Student: The target is a GNAT-family acetyltransferase from Bacillales: MEQRVLNIEEIDLLESCLIELAAYHNKVSTHFNSIYPLKPYHETLNTMKKQMRESSGIVNGLLLDGEIIGFCKISFERKSGTLDYLYVNKKYRNRGYGRLLMDWAMKEFQRNDVEIIDLKIVAGNSADKMYKKYGFQPQLTVMSKIIE
The starting design is a 70-residue minibinder: SEFSVRLAEGNGGIYYAEVEIRSRSLAARAAAEALREIAKRLNPRKRYRVLIRVLRYNGKLWVIVLVEEE

Backbone model:
């Protein structure tokens, strides 16, 4: 298993991961079981590539036999950081890979002199326990109403 | 065809489509075309959960389809 920063030519490979992540978010969401993804994937992938070209986004990958089995995407604006995606392939969950990716992200934020880091958690997702161990606390709540 | 359907496959046997539409009145036809394309890849002996959404992003409308084996 290899861990390394991905290059821009590898970003389209993340689409299969993002689709799985959206399906997972729909399953675990307390109230919103059909709203993910919140934007079309070509927009998400293009945003990642743009941020990488601008040196304001970094994607770290976990690779096994040439396959991406996990990734973490972070971004920066001035002294603010965002943990945008944390993904581990379903077959490889509960093996410490999420923590491996988180440890990398924390070091990278620190290396960039970030003063505050934000992330969003789908309501019902148990990942909140891991984020609390890294010192994250709830800041605000986003509430949604679907208008039909 | 009237719609440009972009297909992708997710890990774990999940099928995805996105279709840009110019108005909400086109959503049902766009979803039907997307499902027609996805159905070519499905196993007829299995059951699938189908999720369809219309979403607006950056001033554009999209039909998003996810199909996952139950």
């Amino acid at each position: 298993m290899e861990q390394r920063v991905l290059n821009i030519e590898e970003i389209d490979l993340l689409e299969s991961c993002l689709i799985e992540l959206a399906a997972y978010h729909n399953k675990v969401s307390t109230h919103f079981n059909s709203i993910y993804p919140l934007k079309p994937y070509h927009e998400t992938l293009n945003t990642m590539k743009k941020q990488m070209r601008e040196s304001s986004g970094i994607v770290n990958g976990l690779l096994l036999d040439g396959e991406i089995i996990g990734f973490c995407k972070i971004s920066f604006e001035r002294k603010s950081g965002t943990l945008d995606y944390l993904y581990v392939n379903k077959k490889y969950r509960n093996r410490g890979y999420g923590r491996l990716l988180m440890d990398w992200a924390m070091k990278e934020f620190q290396r960039n002199d970030v003063e505050i880091i934000d992330l969003k958690i789908v309501a019902g997702n148990s990942a909140d326990k891991m984020y609390k161990k890294y010192g994250f606390q709830p800041q605000l709540t986003v509430m949604s109403k679907i208008i039909e | 065809s009237e719609f440009s359907v972009r297909l992708a496959e997710g890990n774990g046997g999940i099928y995805y489509a996105e279709v840009e539409i110019r108005s909400r009145s086109l959503a049902a036809r766009a979803a039907a075309e997307a499902l027609r394309e996805i159905a070519k890849r499905l196993n007829p002996r299995k059951r699938y959960r189908v999720l369809i959404r219309v979403l607006r992003y950056n001033g554009k409308l999209w039909v998003i389809v996810l199909v996952e084996e139950e």
Where do they meet?

Tutor: The structures and outcomes here are all computed, and none is measured. The binder lays a four-stranded sheet against the target's helical residues Glu15, Ser16, Ile19 and Glu20, a loop including Ser34 to Pro40, and the helix beginning with Tyr41, His42 and Glu43.

Student: Each mutant is compared with the running best, initially the starting design. What does Y16I do?

Tutor: It is predicted to bind far worse. Binder Tyr16, on strand 2, rests against target Ile19 and Tyr41 and hydrogen-bonds to the Tyr41 backbone. Isoleucine keeps the nonpolar contacts and adds Pro37, but cannot make that bond. Binder Arg6 also loses its salt bridge to target Glu15.

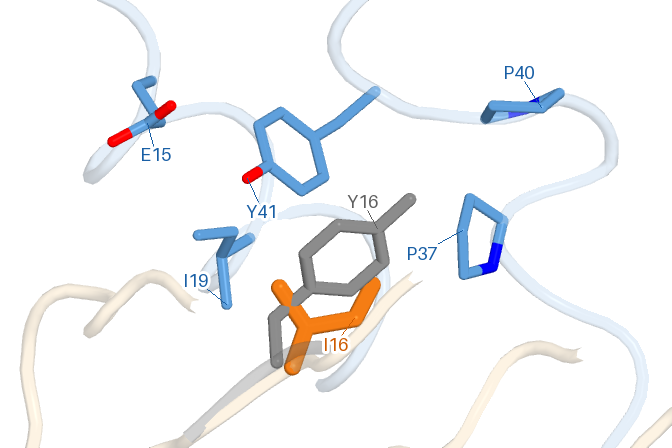
Y16I near target Ile19, Pro37 and Tyr41, with the old side chain gray, the new one orange and target residues blue. Each close-up shows one of several predicted models, with close polar atoms joined by dashes; the text counts only contacts that most of the models share.

Student: And Y16L?

Tutor: The calculation strongly disfavors it. Leucine also meets target Ile19 and Tyr41 without the hydrogen bond, suggesting that a nonpolar side chain alone is not enough here.

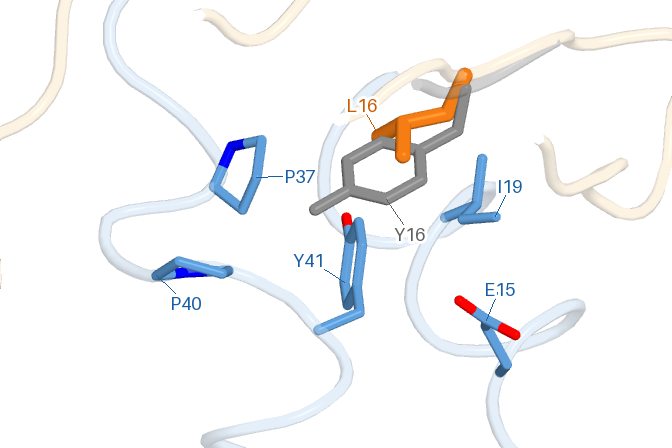
Y16L beside target Ile19 and Tyr41.

Student: What about R53H, on strand 3?

Tutor: It is predicted to boost binding and becomes the running best. Histidine gives up arginine's hydrogen bonds to the backbone of target Ile35 and Pro37 but stays against Ile35. Binder Leu51 now reaches target Asn26, and binder Leu55 reaches Leu38, so the shorter side chain may let the sheet settle closer.

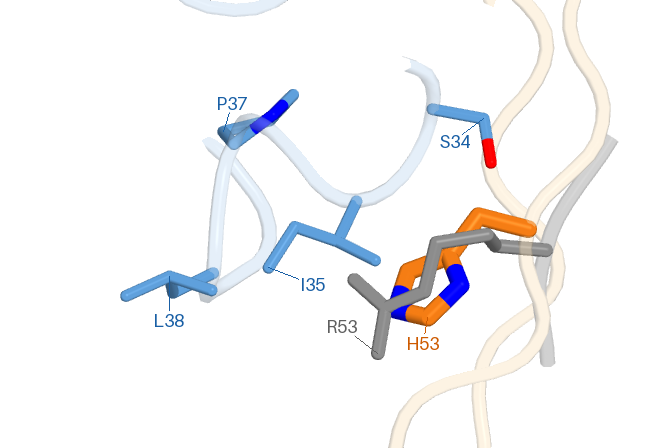
R53H beside target Ile35 and Pro37.

Student: With His53 in place, how does L55Y fare?

Tutor: It is inferior by the score. Tyrosine keeps leucine's contacts with target Leu38 and Lys39, adds Pro40 and hydrogen-bonds to the Lys39 backbone. These gains leave the decline unexplained.

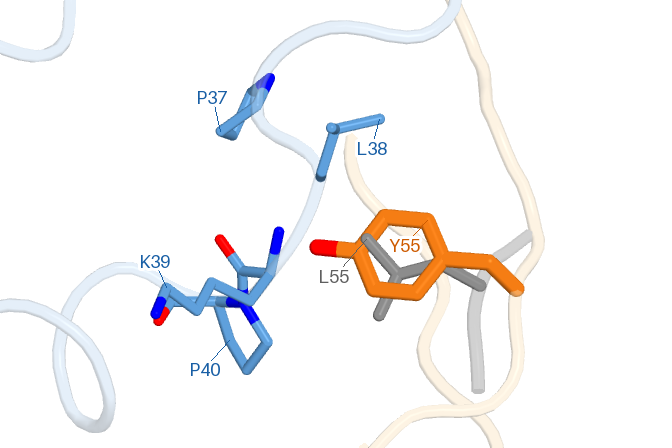
L55Y against target Leu38, Lys39 and Pro40.

Student: Take N11G with L26E.

Tutor: That mutant is expected to be a much weaker binder. Asn11, in a binder loop, hydrogen-bonds to target Ser16 and Tyr87 and touches Glu20. Glycine retains only its backbone's bonds to Ser16. Binder position 26, in the helix, makes no lasting contact with the target either way. The lost asparagine is a plausible cause, but the mutations are not separated.

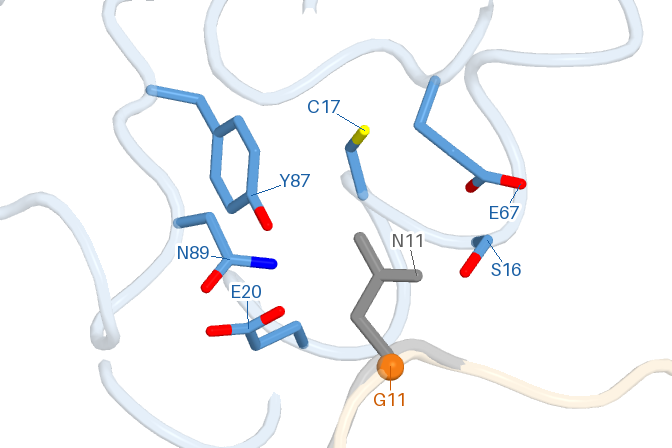
N11G near target Ser16, Glu20 and Tyr87.

Student: What happens with R6Y and L66N?

Tutor: The pair is predicted to diminish binding. On strand 1, tyrosine replaces the salt bridge to target Glu15 with a hydrogen bond and packing. On strand 4, Leu66 grazes target Ile19, Asn26, Tyr36 and Pro37, while asparagine grazes only Ile19. Binder Tyr16 also loses its hydrogen bond. Either mutation could be responsible.

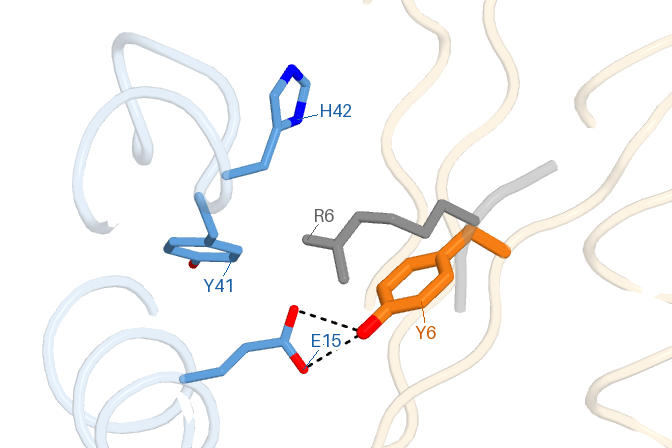
R6Y near target Glu15, Tyr41 and His42.

Student: And H53D with E68Y?

Tutor: The calculation disfavors them. Aspartate only brushes target Ser34 and Ile35, and its charge seems a poor match for the isoleucine that histidine covers. On strand 4, Tyr68 trades the salt bridge to target Lys27 for contact with Ala23. Their separate effects are unknown.

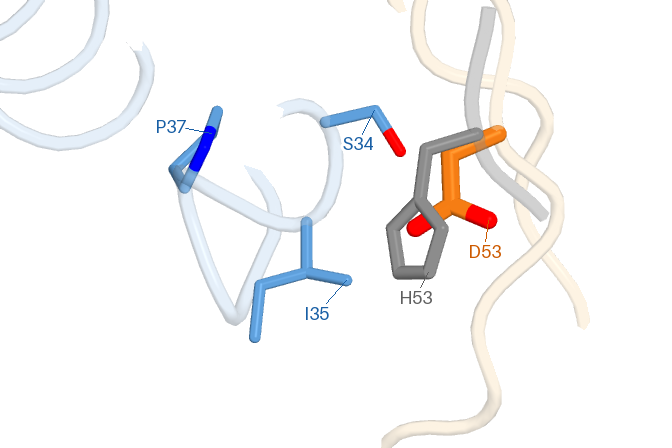
H53D near target Ser34 and Ile35.

Student: How about H53R with Y57M?

Tutor: This mutant is predicted to bind worse. Arginine regains its bonds to the target backbone, while binder Leu51 loses target Asn26, consistent with the earlier preference for histidine. Met57, on strand 3, keeps target Lys39 and Glu43 but loses tyrosine's contact with Pro40, which may add to the cost.

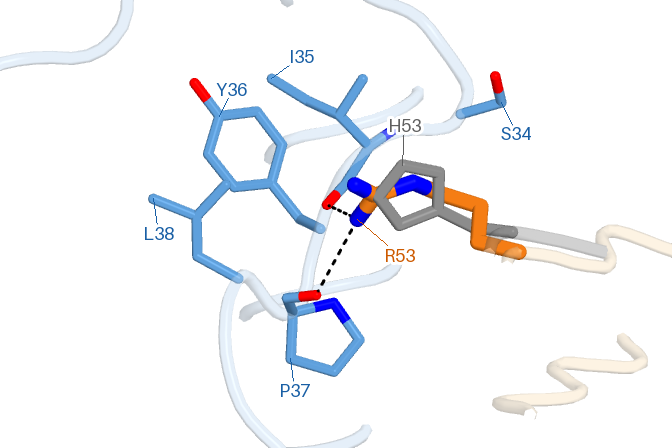
H53R beside target Ile35 and Pro37.

Student: What of R6H with L66Y?

Tutor: It is far inferior by the score. His6 hydrogen-bonds to target Glu15 without the salt bridge. Tyr66 lies against target Ile19, Ala23 and Pro37 and hydrogen-bonds to Tyr41 and the Ile19 backbone. Binder Tyr16 meanwhile loses its own bond to Tyr41. The new ring may disturb its neighbors, though His6 could also be to blame.

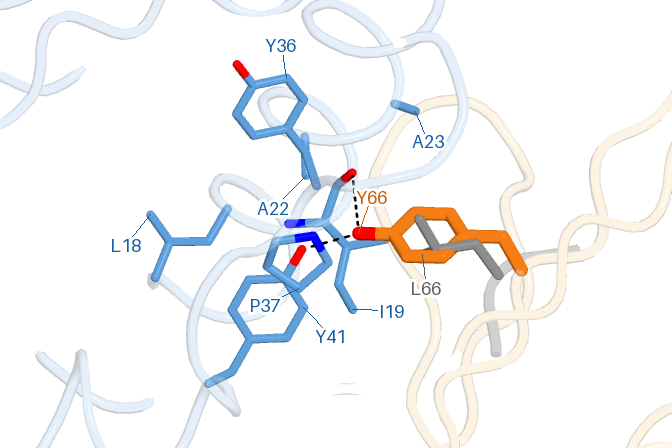
L66Y among target Ile19, Ala23, Pro37 and Tyr41.

Student: Suppose N11G is paired with L66F.

Tutor: A weaker binder is expected. Gly11 again gives up target Tyr87 and Glu20. Phe66 fits against target Ile19, Ala22, Ala23 and Pro37, but binder Tyr16 loses its hydrogen bond. The decline is smaller than with N11G and L26E, so the accompanying mutation seems to matter.

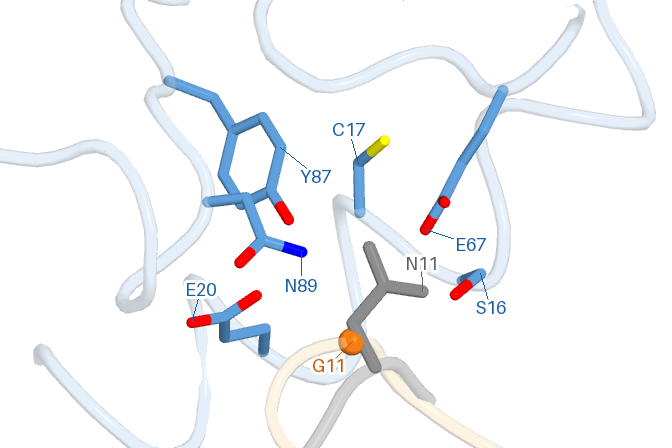
N11G near target Ser16, Glu20 and Tyr87.

Student: What does L66T do alone?

Tutor: It is predicted to diminish binding. Threonine no longer reliably reaches the target, binder Tyr16 loses its hydrogen bond, and binder Ala8 leaves target Glu15. Despite its light contacts, leucine may help seat its neighbors.

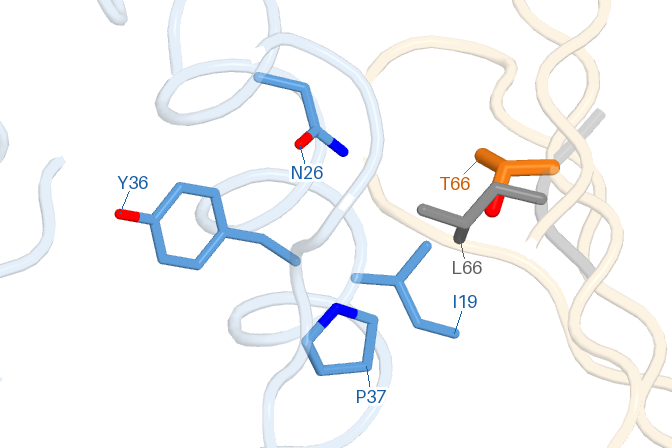
L66T near target Ile19, Asn26, Tyr36 and Pro37.

Student: And Y16I, now alongside His53?

Tutor: The calculation again disfavors it heavily. Isoleucine touches target Ile19, Pro37 and Tyr41 without the backbone bond. Binder Arg6 keeps its salt bridge this time, which points to the missing tyrosine as the common problem.

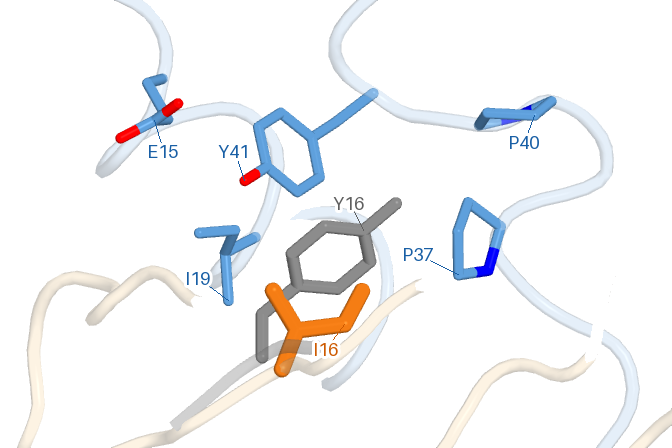
Y16I beside target Ile19, Pro37 and Tyr41.

Student: How does A8V compare, on strand 1?

Tutor: It is predicted to bind worse. Valine adds target Ile19 to alanine's contact with Glu15, while binder Glu18 loses target Pro40. The branched side chain may nudge the sheet out of place.

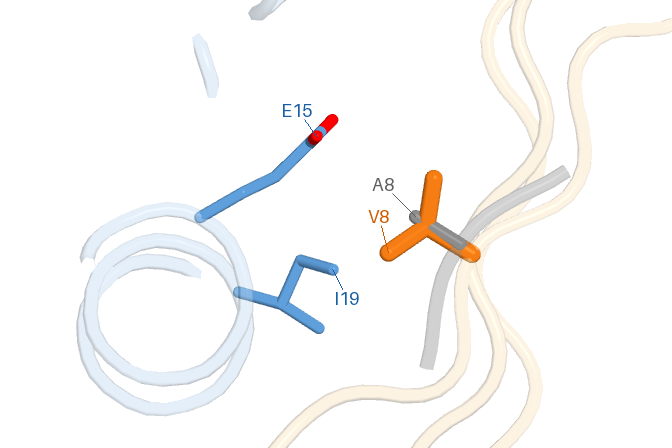
A8V beside target Glu15 and Ile19.

Student: What about E9D with L66K?

Tutor: That pair is inferior by the score. On strand 1, either acid merely skims target Ser16 and Ile19. Lys66 hydrogen-bonds to the backbone of target Ser34 and Tyr36, but binder Ile14, Glu18 and Leu51 lose target Glu20, His42 and Asn26, respectively. A charge may suit this largely nonpolar spot poorly, though it is not tested alone.

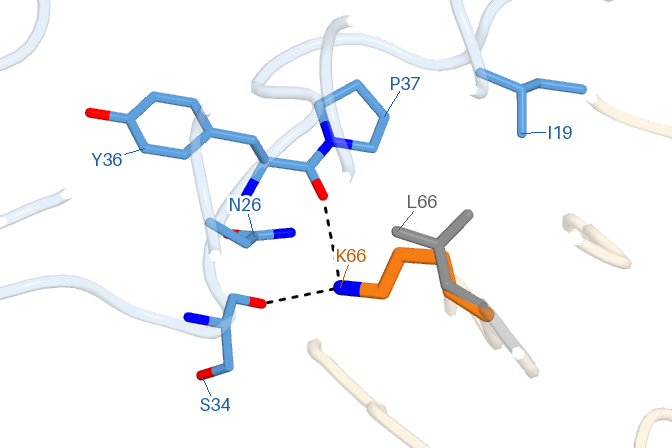
L66K near target Ser34, Tyr36 and Pro37.

Student: And I14Q with E68V?

Tutor: This mutant is expected to be a stronger binder, and both mutations join His53 in the running best. Gln14, on strand 2, keeps isoleucine's contacts with target Ile19 and Glu20 and extends to Ala23. Val68 gives up the Lys27 salt bridge and just brushes Ala23, which binder Leu66 now also meets. Better coverage of this helix may explain the gain, but neither mutation can take sole credit.

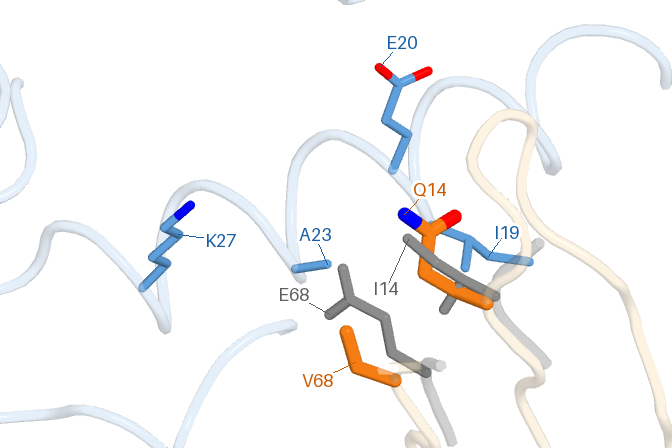
I14Q and E68V near target Ile19, Glu20, Ala23 and Lys27.

Student: What does Y57F do on that background?

Tutor: Predicted binding is about the same, so Tyr57 stays. Phenylalanine keeps the contacts with target Lys39, Pro40 and Glu43, suggesting that the hydroxyl contributes little here.

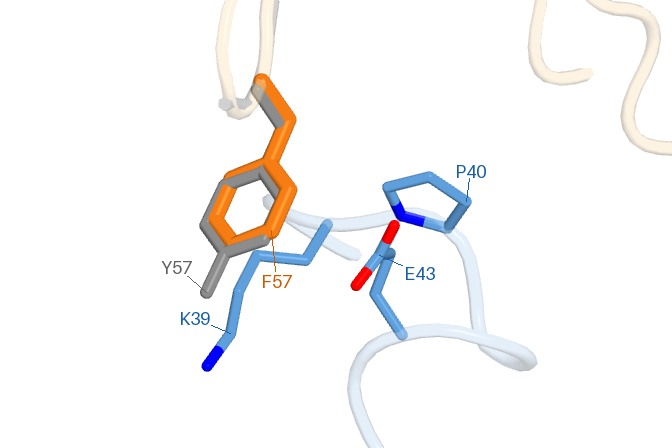
Y57F against target Lys39, Pro40 and Glu43.

Student: How do N11L and L51R fare together?

Tutor: They are disfavored by the calculation. Leu11 touches target Ser16 and Cys17 but loses asparagine's hydrogen bonds. On strand 3, Arg51 keeps target Ser34 and exchanges Asn26 for Asn33, bonding to its backbone. Either change could carry the cost.

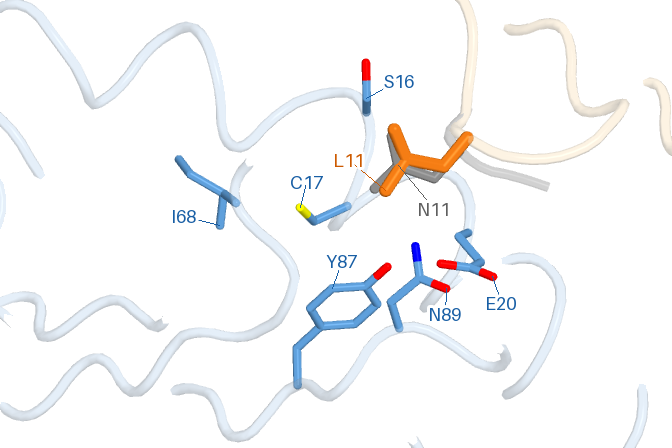
N11L near target Ser16, Cys17 and Tyr87.

Student: Consider E18L with V68Q.

Tutor: The mutant is predicted to bind worse. Binder Glu18, on strand 2, hydrogen-bonds to target His42 and the Tyr41 backbone, whereas leucine only touches Pro40. Gln68 gains a bond to the backbone of target Ala23. Glutamate's bonds may outweigh its closeness to the like-charged target Glu15, though the pairing leaves that uncertain.

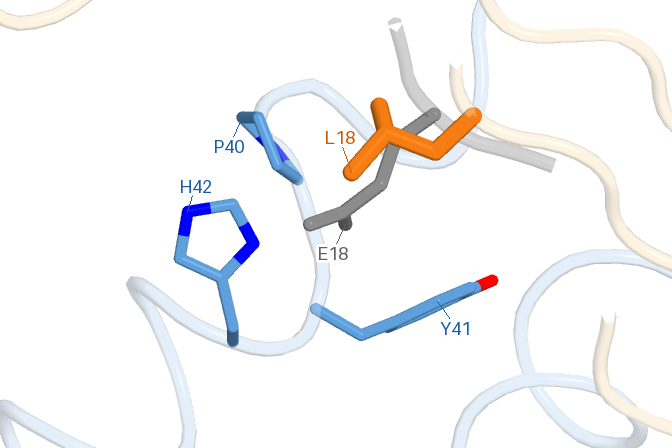
E18L near target Pro40, Tyr41 and His42.

Student: And E9H with Y16F?

Tutor: They are predicted to diminish binding. His9, like glutamate, only skims target Ser16 and Ile19. Phe16 keeps target Ile19, Pro37 and Tyr41 but lacks the hydroxyl for the backbone bond. The decline is milder than with isoleucine or leucine, hinting that both ring and hydroxyl help, although the background differs and His9 may contribute.

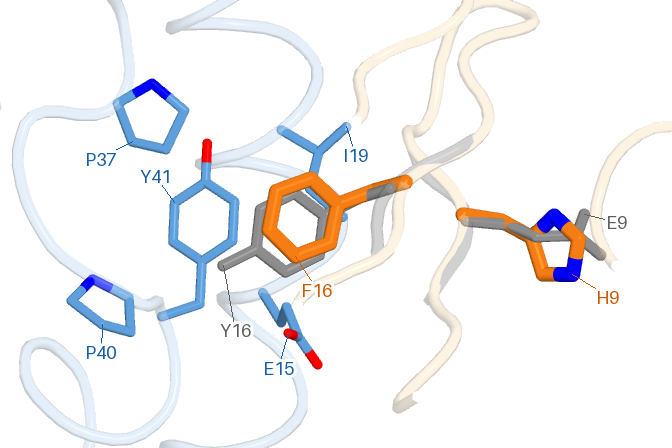
Y16F and E9H near target Ile19, Pro37 and Tyr41.

Student: Which design is best overall?

Tutor: The one carrying R53H, I14Q and E68V. It is predicted to bind better than the start, and its modelled interface is confident. Its sequence is: SEFSVRLAEGNGGQYYAEVEIRSRSLAARAAAEALREIAKRLNPRKRYRVLIHVLRYNGKLWVIVLVVEE

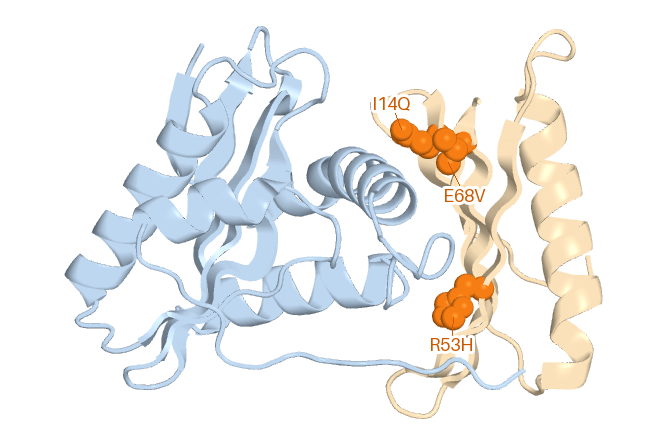
The final complex, with the target pale blue, the binder pale orange and the side chains that differ from the start as orange spheres.

Student: So what does this target want from a binder?

Tutor: Most clearly, the predictions favor Tyr16, with its ring against target Ile19 and Tyr41 and its hydroxyl bonded to the Tyr41 backbone. Along the target's loop they favor histidine over arginine at binder position 53, leucine at 55 and an aromatic ring at 57. Binder Trp62 and Ile64 cover target Pro40 but are never varied.

Against the target's helix, they favor a small Ala8, Leu66, and Gln14 together with Val68. Paired mutations suggest, less firmly, keeping Arg6 for target Glu15, Asn11 for Ser16 and Tyr87, and Glu18 for Tyr41 and His42.

They argue against aliphatic residues at binder position 16, threonine at 66, and extra bulk at 8 or 55, even where that bulk adds contacts.